# Nanobody replacements against a Cetobacterium glutaredoxin family protein

Target, a glutaredoxin family protein from Cetobacterium: MKIILFTLPTCKYCIPAKELLNDRKDIKIINLESHEELAIKYGIRSVPTLIEERCNEFKSYVGLDQIQEFIKKNTYSKPCCKDN

Starting nanobody, numbered sequentially: DVQLVESGGGLVQPGGSLRLSCAASGDTIDNYSFGWYRQAPGKQRELVATIESDGSTNYADSVKGRFTISRDNAKNTVYLQMNSLRPEDTAVYYCNANLDIPPSLSRFYWGQGTLVTVSS

Predicted starting complex, target first:
């Protein structure tokens, strides 16, 4: 399972999003300015957006309020895509 | 939705000046913040300058004192004045617009880019 926070340097709400997730070592942070292909892959038009991807399916948490909902779910433990 | 078109790029000698324009259409820019980014060949895109809707600006250390970002809301256009240009400023320059959607997110938009070449 992959968890990715997508941000931009020009993004006002991205600083608080990074702070909310600061203690999560399992979350990658990717700036979209050099990753337009990932924005297309996940249909991202807004930042911050958190993507939770499992077994070729993904769920989007768009904005601070949905990212807080992700944190409440505490979804650390669901490996299913062992054979990449 | 806003569409962004950059212009003003070209070939200039070291020490020269250029002014880039980012013309917006489809929406008024009053509530948008803007950034200019640049991407040199083989490098990642980097932030150069920002301007908020209130006119507040910020600059990368590499361009401070040489570049000035500005906005003219009546013309629906953002500018980047580039002075004292150096070969290392050679890049494609991209305009980025951001619209805050309270309480928690920003929608972003990119232009197509304009090429700046600083060479003797």

All structures and changes in binding described here were computed, not measured.

## 1. S33→F and N96→S

The binder's S33, in CDR1, had no steady target contact, while N96, in CDR3, hydrogen-bonded to target T10. The modelled interaction got weaker, and the parent stayed. F33 packed against T10, but S96 made no lasting contact. In the framework, Y37 lost its hold on T10, and Q44 left target S34. Either replacement could have been responsible.

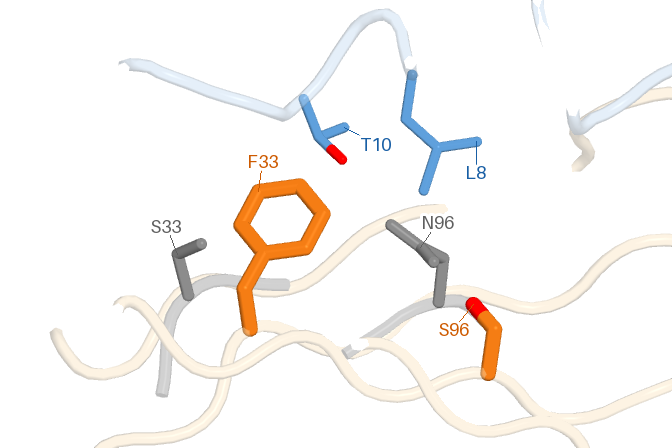
S33→F and N96→S near target L8 and T10, with old side chains gray, new ones orange and target residues blue. Dashes in these pictures mark polar contacts in a single prediction; the text goes by what most predictions agree on, which may be fewer bonds.

## 2. S104→G and S106→A

In CDR3, S104 packed against target G63 and L64 and hydrogen-bonded to D65 and the L64 backbone; S106 made a backbone hydrogen bond with target V47. Predicted affinity was essentially unchanged, so neither replacement was kept. Both backbone bonds survived while the other contacts vanished, suggesting that the main chain mattered more than either hydroxyl.

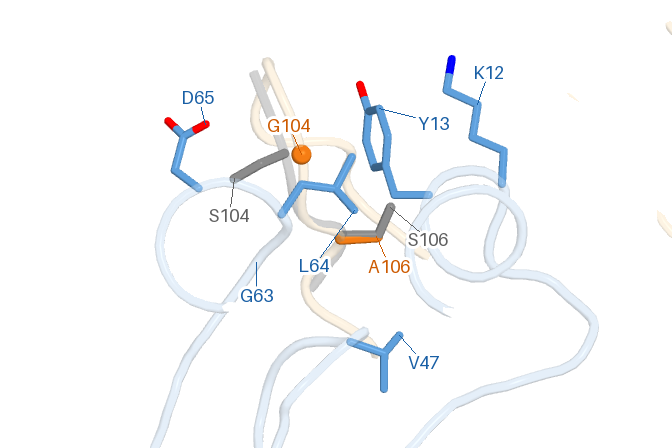
S104→G and S106→A with target K12, Y13, V47 and G63–D65.

## 3. P103→G

P103, in CDR3, only grazed target Y13. This candidate came out ahead in the prediction and became the parent. G103 formed a backbone hydrogen bond with target L64. Binder S104 and L105 both left target G63, packing against Y13 and S46 respectively. Removing the proline ring frees an amide NH and loosens the backbone, which probably let the loop settle better.

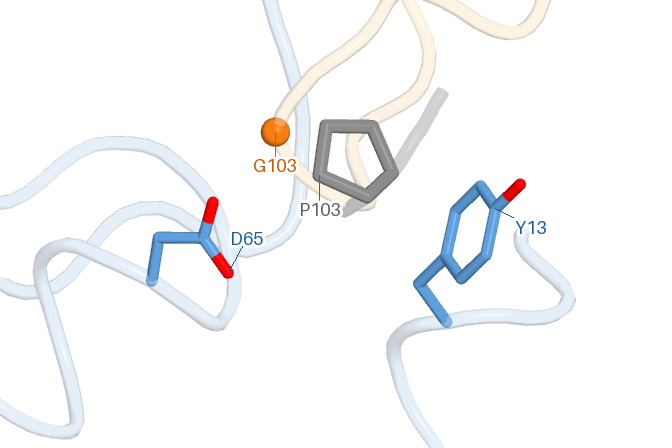
P103→G with target Y13 and D65.

## 4. S106→G

The parent's S106 paired with target V47, backbone to backbone. Predicted affinity was far lower, and the candidate was dropped. No reliable pose emerged. Since alanine had been tolerated, the missing hydroxyl was an unlikely cause; glycine may have left this segment too flexible.

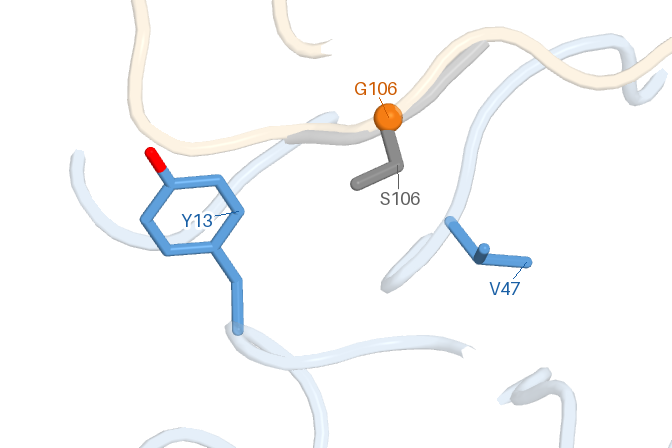
S106→G with target Y13 and V47.

## 5. S106→P

The same serine, bonded to the target V47 backbone, was replaced with proline. The modelled interaction became much weaker, leaving the parent in place. The binder could not be positioned with confidence. Proline lacks an amide NH and restricts backbone angles, either of which could have disrupted the pairing.

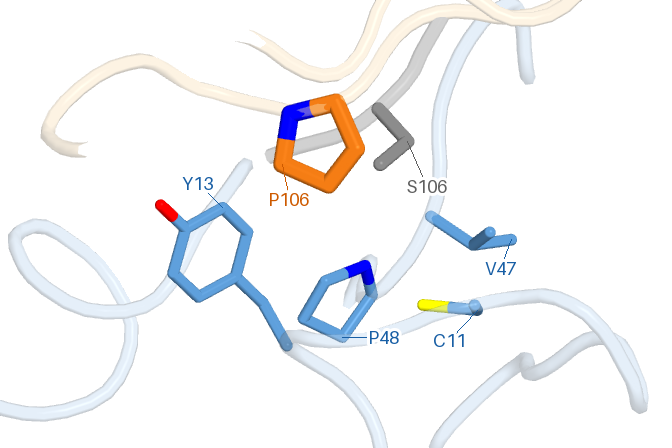
S106→P with target C11, Y13, V47 and P48.

## 6. F108→W

F108, in CDR3, nestled among target L8, L32, I44, R45, S46 and V47, and hydrogen-bonded to that arginine's backbone. The replacement was expected to hurt badly and was discarded. It yielded no trustworthy pose. The larger indole probably did not fit this partly hydrophobic pocket.

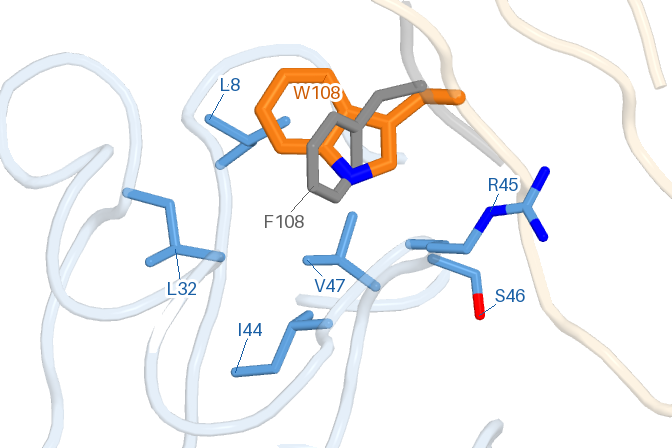
F108→W with target L8, L32 and I44–V47.

## 7. N98→S

N98, in CDR3, hydrogen-bonded to target T10. The candidate came out behind in the prediction, and the parent remained. S98 only brushed T10, apparently too short to keep the bond or offer useful packing.

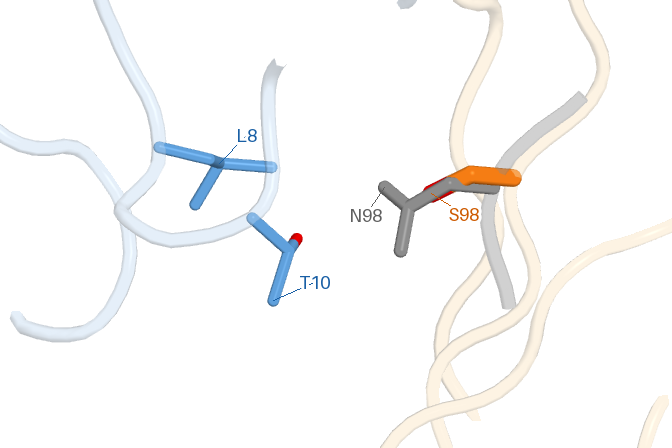
N98→S with target L8 and T10.

## 8. G103→V

The parent's G103 made a backbone hydrogen bond with target L64. Predicted affinity was lower, so glycine stayed. V103 lost that bond and scarcely reached target Y13, although binder D100 and L105 gained packing on target K12 and G63 respectively. Like proline, β-branched valine restricts the backbone, and it may have disfavored the bonding conformation.

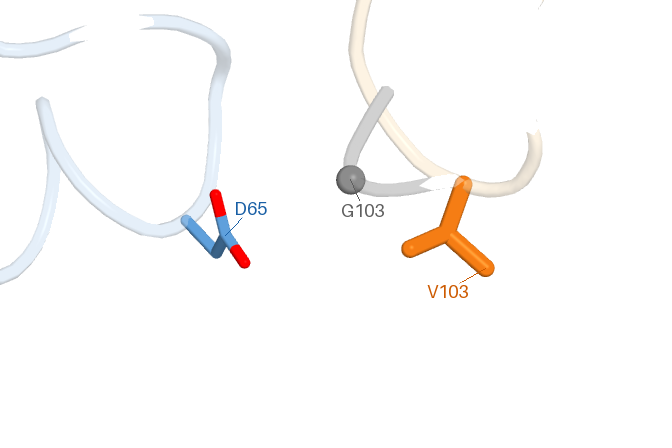
G103→V with target D65.

## 9. N98→L

Leucine replaced N98, the hydrogen-bond partner of target T10. The modelled interaction got stronger, and this became the parent. L98 packed against T10. Threonine offers a methyl group as well as a hydroxyl, and covering it with a sufficiently long nonpolar side chain was apparently worth more than the bond.

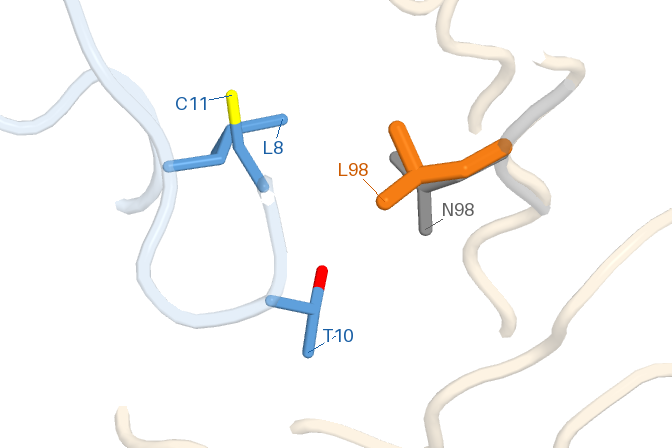
N98→L with target L8, T10 and C11.

## 10. D54→Y

D54, in CDR2, had no persistent contact with the target. Predicted binding hardly moved, and the replacement was not kept. Y54 made no steady contact either, so the position probably lay outside the interface.

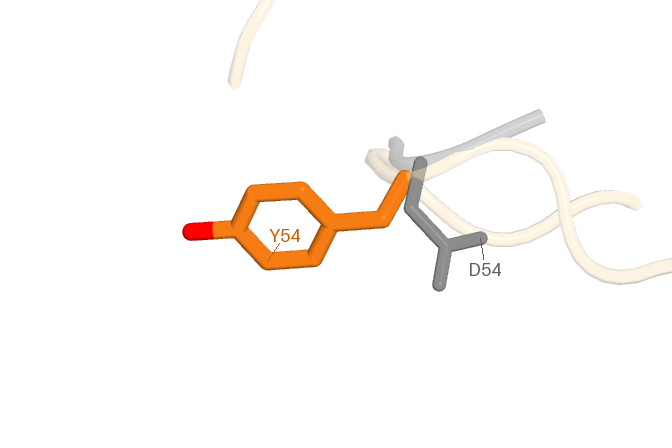
D54→Y, with no target residue near enough to draw.

## 11. T50→N and L105→A

T50, in CDR2, lightly touched target T10, and L105, in CDR3, packed against target S46. Together the replacements were expected to help, and both were carried forward. N50 packed against T10, while A105 skimmed target Y13, S46, V47, P48, V62 and G63. Binder G103 added a backbone bond to target D65, and binder R107 packed against target R45. The smaller alanine may have let the loop sit closer, but neither replacement was tested alone.

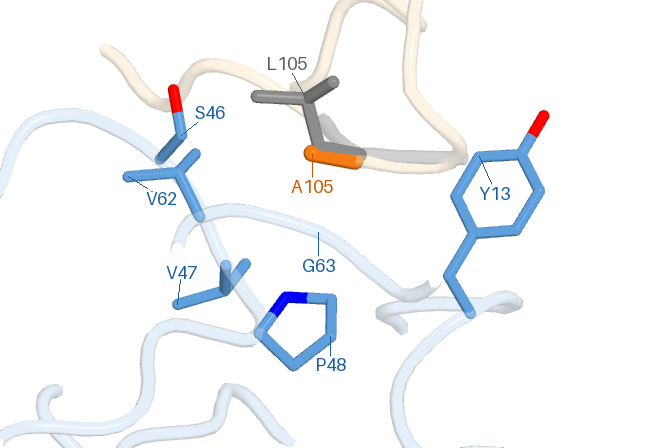
L105→A with target Y13, S46–P48, V62 and G63.

## 12. G103→Q and S104→A

G103 made backbone bonds with target L64 and D65; S104 packed against target Y13 and L64 and bonded to the L64 backbone. The candidate came out level in the prediction, and the parent was retained. A104 preserved the serine's contacts, while Q103 kept only the L64 bond. Glycine thus seemed dispensable at 103, perhaps because glutamine constrains the backbone less than valine or proline.

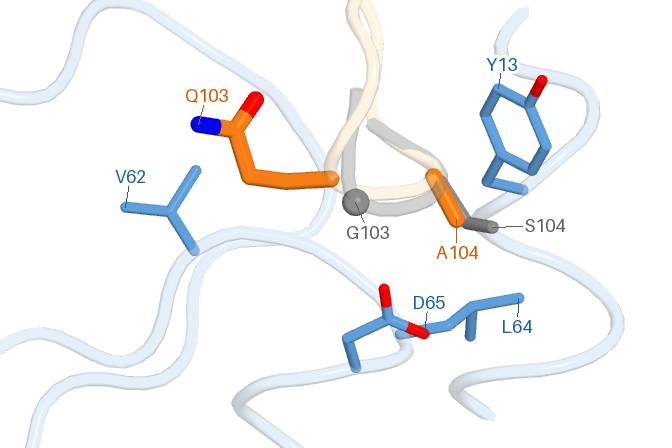
G103→Q and S104→A with target Y13, V62, L64 and D65.

## 13. N50→G and G103→D

The parent's N50 packed against target T10, and G103 bonded to the backbone of target L64 and D65. Predicted affinity fell, and both replacements were dropped. G50 lost steady contact, D103 traded its bonds for a backbone hydrogen bond to target Y13, and binder S104 stopped packing against Y13 and L64. Lost T10 coverage or repulsion from target D65 could each have contributed.

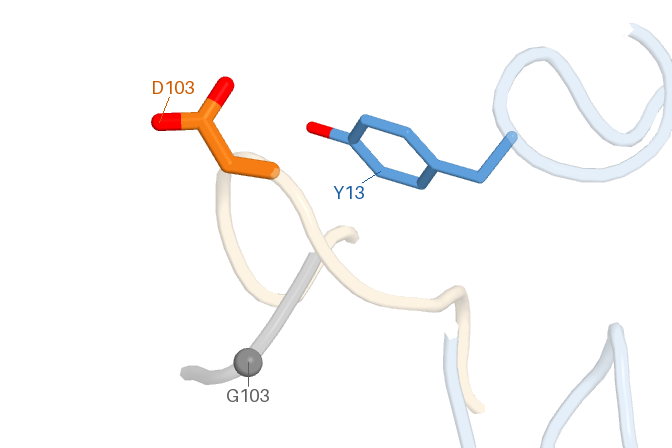
G103→D with target Y13, the old binder laid onto the new pose.

## 14. F108→G

F108 still occupied the pocket lined by target L8, L32 and I44–V47. This candidate finished far behind in the prediction and was set aside. No dependable pose was found. Glycine would leave the pocket empty; together with the tryptophan result, this suggested an anchor that needed a closely matched size.

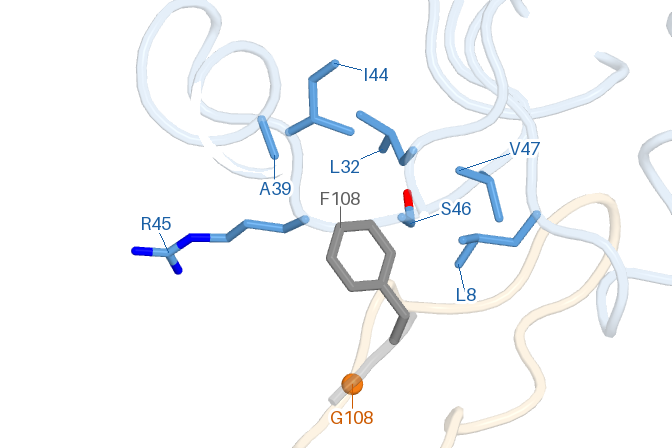
F108→G with target L8, L32, A39 and I44–V47.

## 15. L98→V and S104→N

L98 packed against target T10, while S104 lay against target Y13 and L64 with a backbone bond to the latter. The modelled interaction weakened sharply, so the parent stood. N104 kept the serine's contacts, but V98 hardly reached T10. Binder Y37, R107 and W110 lost packing on target P9, R45 and E33 respectively. Valine's short reach fitted the earlier serine result at 98, though a cost from N104 could not be excluded.

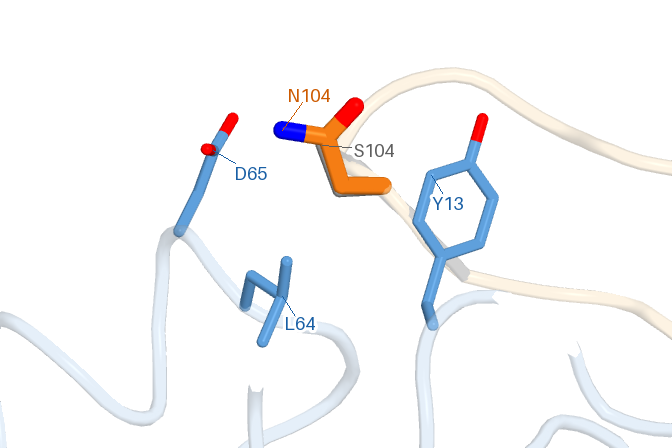
S104→N with target Y13, L64 and D65.

## 16. S104→G

S104, packed against target Y13 and L64 and bonded to the L64 backbone, was now replaced alone. Predicted affinity stayed about the same, and serine was retained. G104 lost the packing but kept the bond, again suggesting that this position worked mainly through its backbone.

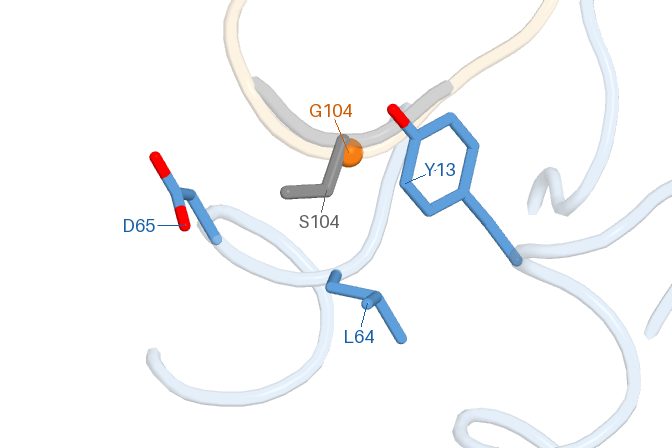
S104→G with target Y13, L64 and D65.

## The resulting design

Candidate 11 was the best overall, carrying T50→N, N98→L, P103→G and L105→A. Its predicted affinity was far higher than that of the starting nanobody, and its interface was modelled with confidence.

Final sequence: DVQLVESGGGLVQPGGSLRLSCAASGDTIDNYSFGWYRQAPGKQRELVANIESDGSTNYADSVKGRFTISRDNAKNTVYLQMNSLRPEDTAVYYCNALLDIPGSASRFYWGQGTLVTVSS

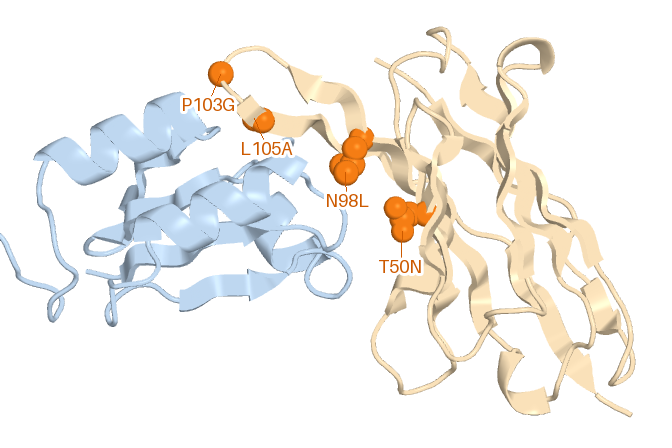
The final complex, with the target pale blue, the binder pale orange and side chains that differ from the start as orange spheres.

## What the predictions favor for this target

The predictions favored a CDR3 anchored by phenylalanine at 108, in the pocket of target L8, L32 and I44–V47, and held by backbone bonds to target R45, V47, L64 and D65. Binder position 106 suited a small residue, serine or alanine. Position 103 favored glycine, with glutamine tolerated alongside A104, while 104 needed little side chain.

Around target T10, packing was favored: leucine at binder 98, accompanied by framework L47 and by N50, which helped as a pair with A105. Binder D1 and D100 kept salt bridges to target R45 and K12 respectively, and framework Y37, Q44, R45 and W110 covered target P9, E33 and S34, though none of these was itself replaced.

The predictions argued against tryptophan or glycine at binder 108, glycine or proline at 106, proline or valine at 103, and short side chains at 98.